Mutating an antibody Fv against an Actinomycetes SH3 domain-containing protein

The target is an SH3 domain-containing protein from Actinomycetes: MQQRDARDSLQIRTGERLKLADGSTVVVKDNPMDGVWLFCEYLNSPDSSLIGTEQPVYGTDVVDFVSEDTK

The starting Fv, with its heavy chain (HC) and light chain (LC) each numbered sequentially: VH: EVQLVESGGGLVQPGGSLRLSCAASGFTFSSYSMSWVRQAPGKGPEWVANINSAGNATHYVDSVKGRFTISRDNAKNSLYLQMNSLRAEDTAVYYCARLPTLSSDKGYWGQGTLVTVSS VL: DIQMTQSPSSLSASVGDRVTVTCRASEFIFMNLNWYQQKPGKAPKVLIYAATKLASGVPSRFSGSGSGTDFTLTISSLQPEDFATYYCQQDKSALRTFGQGTKLEIK

All structures and changes in binding described here are computed predictions, not measurements.

What happens when the starting sequence takes the mutation LC K92S?

Prediction: The modelled interface deteriorates. LC Lys92, in CDR-L3, lies against target Gln55 and hydrogen-bonds to it through its own backbone. Serine may be too short to supply that packing, but the mutant cannot be placed reliably, so this is tentative. The starting sequence remains the parent.

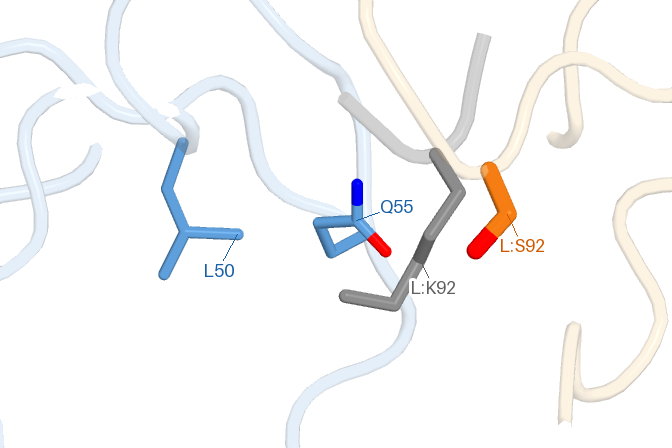
LC K92S beside target Leu50 and Gln55, with the old side chain in gray, the new one in orange and target residues in blue. Only one of the repeated predictions is pictured each time, with dashes for its possible hydrogen bonds; the text counts only contacts that most of the models share.

How does LC R96Y, in the same loop, fare?

Prediction: The modelled interaction gets stronger. LC Arg96 hydrogen-bonds to the backbone of target Gly52, whereas tyrosine only grazes Gly52 and Thr53. However, HC Ser33 now bonds to that backbone, and HC Ala57 settles against target Ile51. The benefit may therefore come from a better seating of the heavy chain. This mutant becomes the parent sequence.

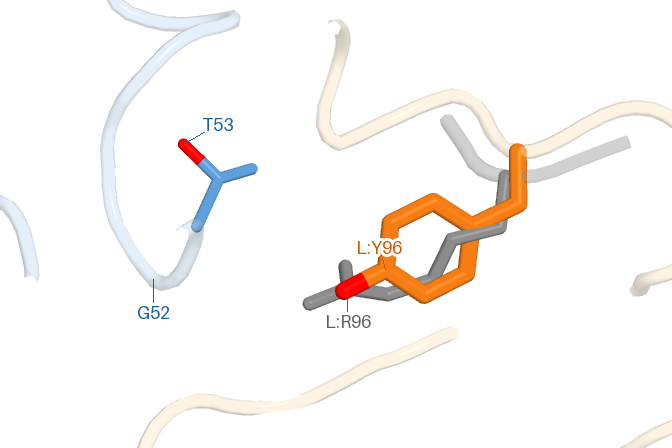
LC R96Y with target Gly52 and Thr53.

What should we expect from HC L102I + LC S93T?

Prediction: The pair is computed to be highly unfavorable. HC Leu102, in CDR-H3, nestles against target Phe39, Glu54, Gln55 and Pro56, while LC Ser93 skims target Ser49 and Thr53. Both replacements branch close to the backbone, which can restrict a loop, but no dependable structure emerges to show what either does. The parent stays.

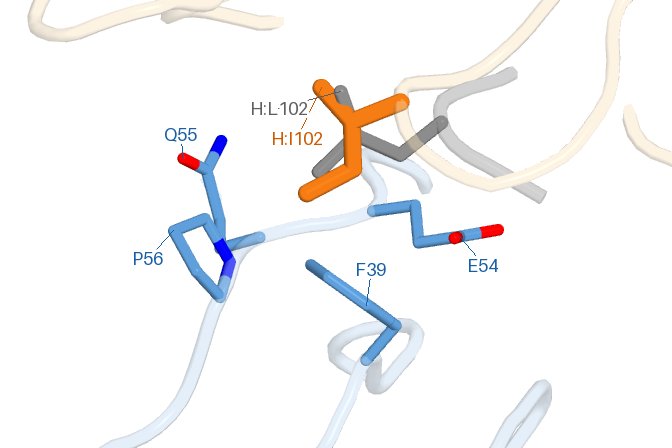
HC L102I with target Phe39, Glu54, Gln55 and Pro56.

What does LC F30I + D91S + A94S do?

Prediction: It is predicted to impair binding. LC Ile30 meets target Pro56 as phenylalanine does, and LC Ser91 keeps the aspartate's faint touch on target Gln55 but not on Thr53. LC Ser94 bonds to the backbone of target Ser49 through its hydroxyl, replacing alanine's packing and backbone-to-backbone bond. HC His59 and LC Asn32 even gain contacts, so the contacts alone do not explain the loss. None of these mutations is carried forward.

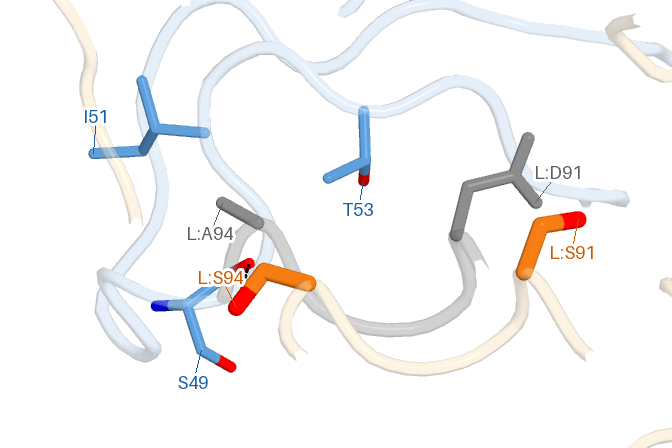
LC A94S and D91S with target Ser49, Ile51 and Thr53.

And LC S93T on its own?

Prediction: The modelled interaction gets weaker. Threonine brushes target Ser49 and Thr53 just as serine does. Its extra methyl group might disturb CDR-L3, though the contacts show no cause. LC Ser93 is kept.

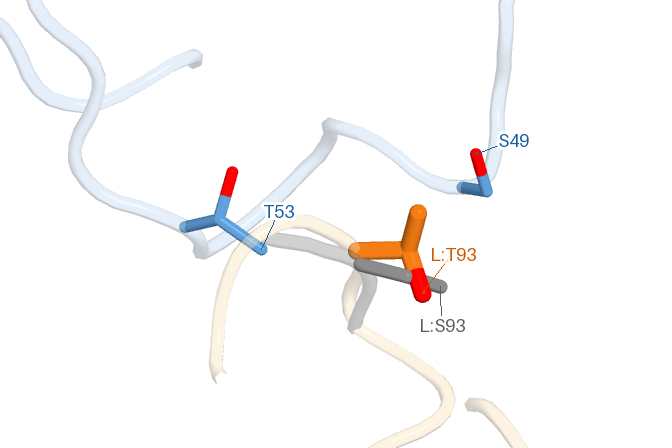
LC S93T with target Ser49 and Thr53.

Where does HC S31Q + S33E + LC K92L lead?

Prediction: The modelled interface deteriorates sharply. In the parent, HC Ser31 lies at the fringe near target Lys29, HC Ser33 bonds to the backbone of target Gly52, and LC Lys92 holds target Gln55. Glutamate cannot normally donate a hydrogen bond as serine can, and leucine lacks lysine's polar tip. Either might matter, but the mutant's position is too uncertain to tell, and it is dropped.

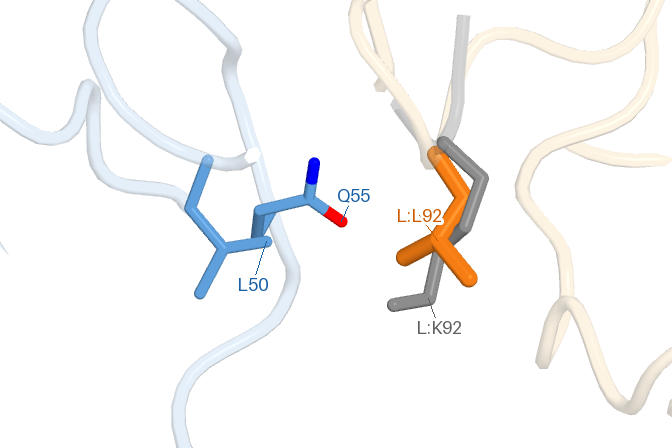
LC K92L with target Leu50 and Gln55.

What if CDR-H3 takes HC T101Y + L102R + S103N?

Prediction: Binding is predicted to be severely impaired. HC Thr101 and Ser103 both hydrogen-bond to target Glu54, and HC Leu102 between them packs against target Phe39 and its neighbors. Larger side chains, one of them charged, plausibly disrupt this arrangement, although no trustworthy complex is obtained. The parent is unchanged.

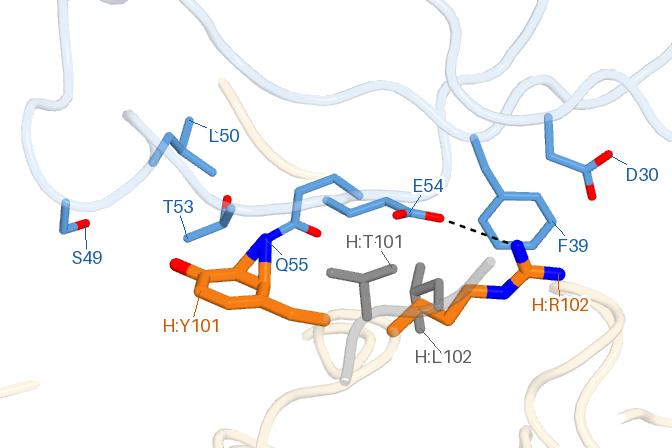
HC L102R and T101Y with target residues including Phe39, Glu54 and Gln55.

How does HC T101R + L102I compare with the parent?

Prediction: The combination is computed to be unfavorable. HC Ile102 retains leucine's packing partners. HC Arg101 forms a salt bridge with target Glu41 and bonds to the backbone of target Gly52, but it loses threonine's hydrogen bond to target Glu54 and approaches the positive charge of target Lys29. Those costs may outweigh the gains. Neither mutation is adopted.

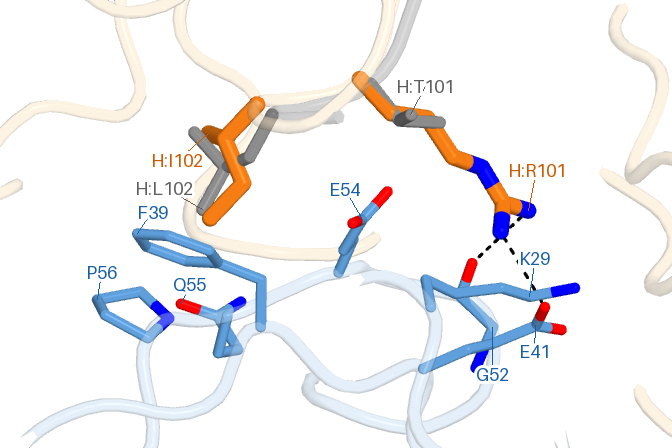
HC L102I and T101R with target residues including Lys29, Phe39, Glu41 and Glu54.

What about HC H59N + L102I?

Prediction: The modelled interaction weakens. HC His59, in CDR-H2, bonds to the backbone of target Ser48 and rests on target Ile51; the smaller asparagine loses the bond and hardly reaches Ile51. HC Ile102 again preserves the packing, and HC Ser103 gains contact with target Phe39. Meanwhile HC Ser33 and Ala57 let go of the target and LC Ala94 loses its packing, suggesting a loosening around target Ser48 to Gly52. The parent stands.

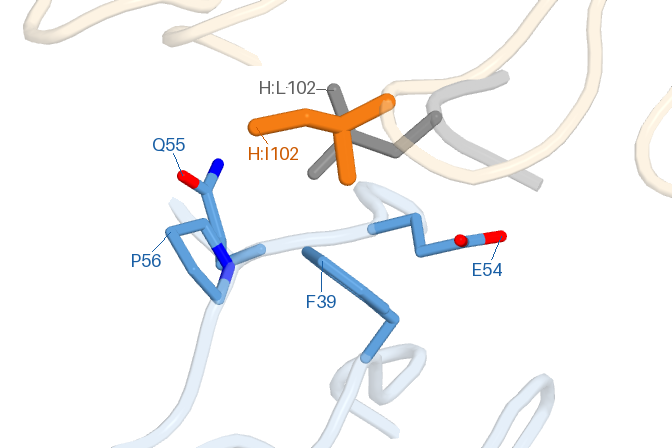
HC L102I with target Phe39, Glu54, Gln55 and Pro56.

What follows from LC D91N?

Prediction: This mutation is predicted to impair binding. Aspartate and asparagine both make only glancing contact with target Thr53 and Gln55, which leaves the result unexplained. The negative charge might help organize the antibody's own loops. LC Asp91 stays.

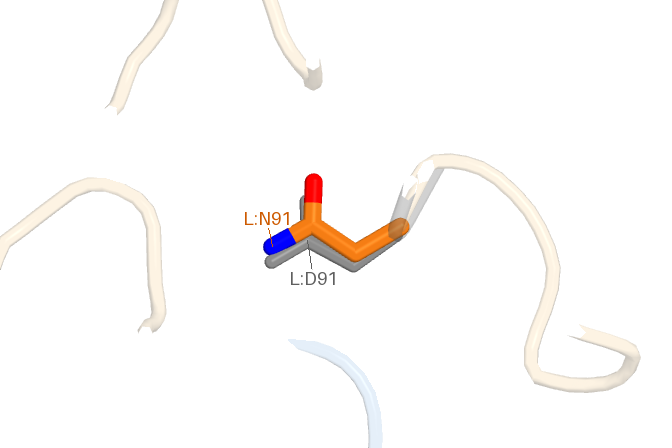
LC D91N, with no target residue close enough to be drawn.

What is the effect of HC S53R + L102I + LC A94S?

Prediction: The modelled interface improves. HC Ser53, in CDR-H2, scarcely reaches target Glu41, but arginine forms a salt bridge with it and leans on target Leu43, despite nearing target Lys29. HC Ile102 keeps leucine's contacts, and LC Ser94 trades packing on target Ser49 for a hydroxyl bond while retaining the backbone-to-backbone bond. HC Asn52 and Ser103 also gain packing on target Ile51 and Phe39, respectively. Reaching Glu41 without displacing HC Thr101 is an attractive explanation, but no mutation is tested alone. All three enter the parent sequence.

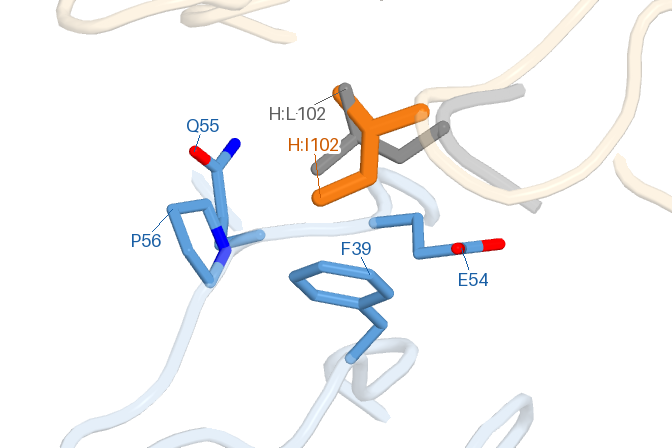
HC L102I with target Phe39, Glu54, Gln55 and Pro56.

How does that parent respond to HC S33T + LC M31I?

Prediction: The pair is computed to be favorable. In CDR-H1, HC Thr33 keeps a hydroxyl and with it the bond to the backbone of target Gly52. In CDR-L1, LC Met31 packs against target Phe39, whereas isoleucine packs against target Pro56. These branched side chains may fit more snugly, though their contributions cannot be separated. Both are carried forward.

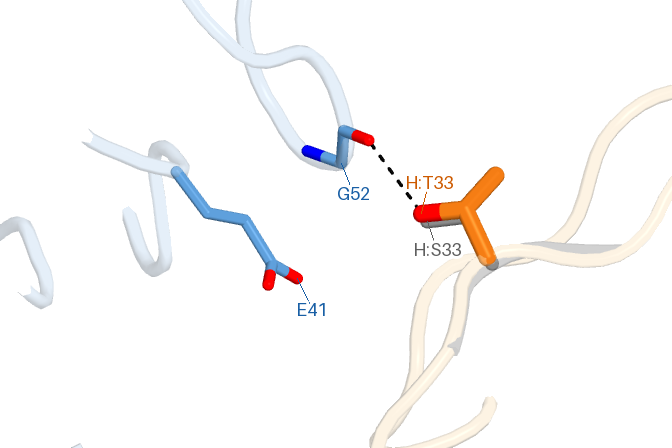
HC S33T with target Glu41 and Gly52.

What does LC D91Y bring?

Prediction: The modelled interaction gets much weaker. Like aspartate, tyrosine only skims target Thr53, Glu54 and Gln55. LC Asn32 gains a bond to Gln55, but HC Ile102 loses target Pro56, HC Ser103 loses target Phe39, and LC Phe30 loses target Trp37. The ring may shift neighboring loops, adding to whatever removing the charge costs. The parent keeps LC Asp91.

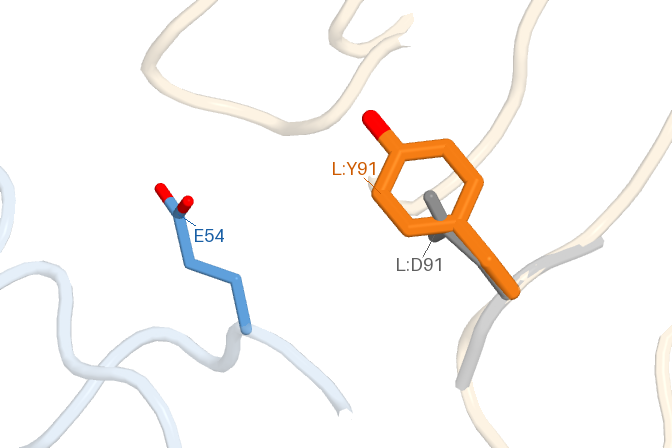
LC D91Y with target Glu54.

What comes of HC A54D + T101R + LC S93T?

Prediction: The modelled interface deteriorates. HC position 54 makes no lasting target contact with either side chain, and LC Thr93 remains as peripheral as serine. HC Arg101 again exchanges the hydrogen bond to target Glu54 for a salt bridge with target Glu41, close to target Lys29. HC Arg53 gains packing on target Leu43 relative to the current parent, but positive charge may be crowded here. The mutant is set aside.

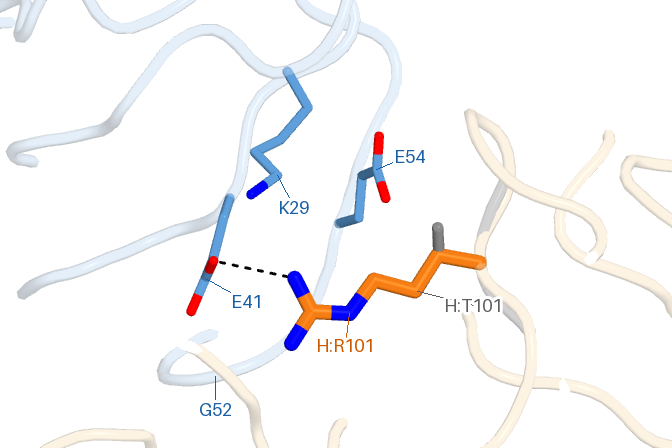
HC T101R with target Lys29, Glu41, Gly52 and Glu54.

What does LC F30I do by itself?

Prediction: Modelled binding is essentially unchanged. LC Phe30 covers target Trp37 and Pro56, while isoleucine reaches only Pro56. LC Ile31 loses its own contact with Pro56, and LC Lys92 gains packing on target Gln55. The aromatic ring thus appears dispensable in this background, but with no clear gain the parent retains it.

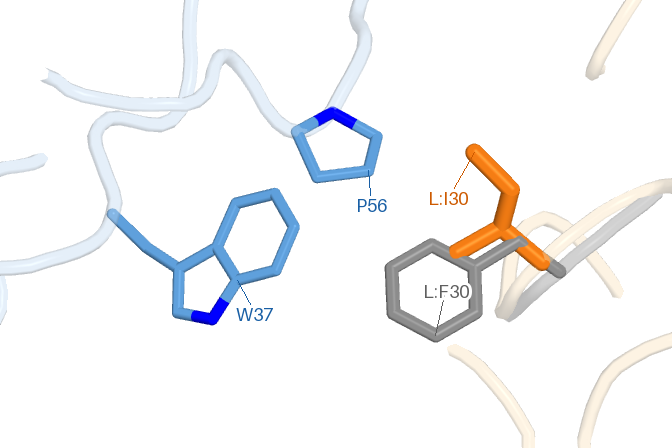
LC F30I with target Trp37 and Pro56.

And HC T33Y + T101V + S103Y?

Prediction: This set is computed to be strongly unfavorable. HC Thr33 bonds to target Gly52, HC Thr101 and Ser103 bond to target Glu54, and Ser103 also packs against target Phe39. Valine has no hydroxyl, and tyrosine holds its hydroxyl much farther out, so those bonds probably cannot survive. The mutant's placement is too doubtful to confirm this, and the parent is retained.

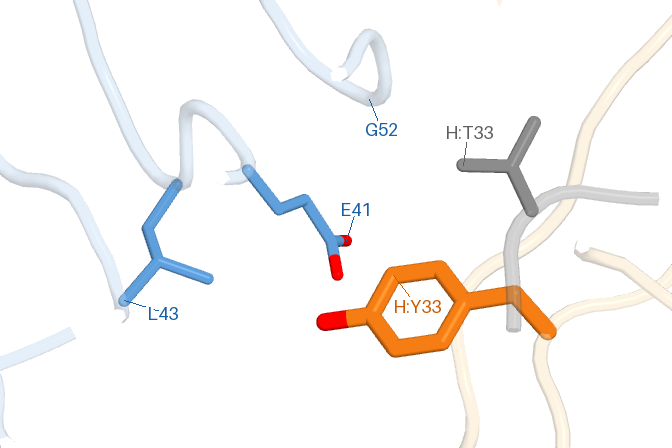
HC T33Y, with the mutant laid onto the parent's pose, beside target Glu41, Leu43 and Gly52.

The best design overall carries HC S33T + S53R + L102I + LC M31I + A94S + R96Y. It is predicted to bind far better than the starting Fv, with moderate confidence in the modelled interface.

Its sequence is: VH: EVQLVESGGGLVQPGGSLRLSCAASGFTFSSYTMSWVRQAPGKGPEWVANINRAGNATHYVDSVKGRFTISRDNAKNSLYLQMNSLRAEDTAVYYCARLPTISSDKGYWGQGTLVTVSS VL: DIQMTQSPSSLSASVGDRVTVTCRASEFIFINLNWYQQKPGKAPKVLIYAATKLASGVPSRFSGSGSGTDFTLTISSLQPEDFATYYCQQDKSSLYTFGQGTKLEIK

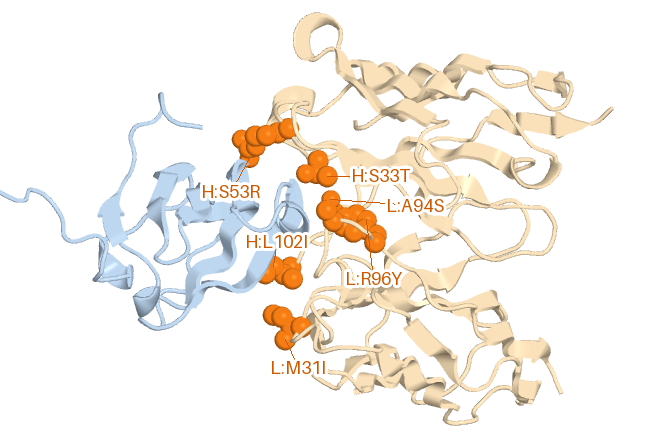
The final complex, with the target in pale blue, the binder in pale orange and side chains that differ from the start as orange spheres.

What, then, does this target want? The predictions favor small hydroxyl side chains at HC 101 and 103 to hold target Glu54, whose backbone also bonds to LC Asn32. Between them, HC 102 suits leucine or isoleucine against target Phe39 and Pro56, with hydrophobic residues at LC 30 and 31 nearby.

Along target Ser48 to Gly52, they favor backbone hydrogen bonds from HC His59, HC Thr33 and LC Ser94, with HC Asn52 and Ala57 against target Ile51. Tyrosine is preferred to arginine at LC 96, and LC Lys92 is worth keeping at target Gln55. Arginine at HC 53 pairs with target Glu41 in the best design, although target Arg17 and Lys29 lie close.

The predictions argue against combinations that put bulky or charged side chains at HC 33 and 101 to 103. They also disfavor replacing LC Asp91 or putting threonine at LC 93, positions that matter despite hardly meeting the target.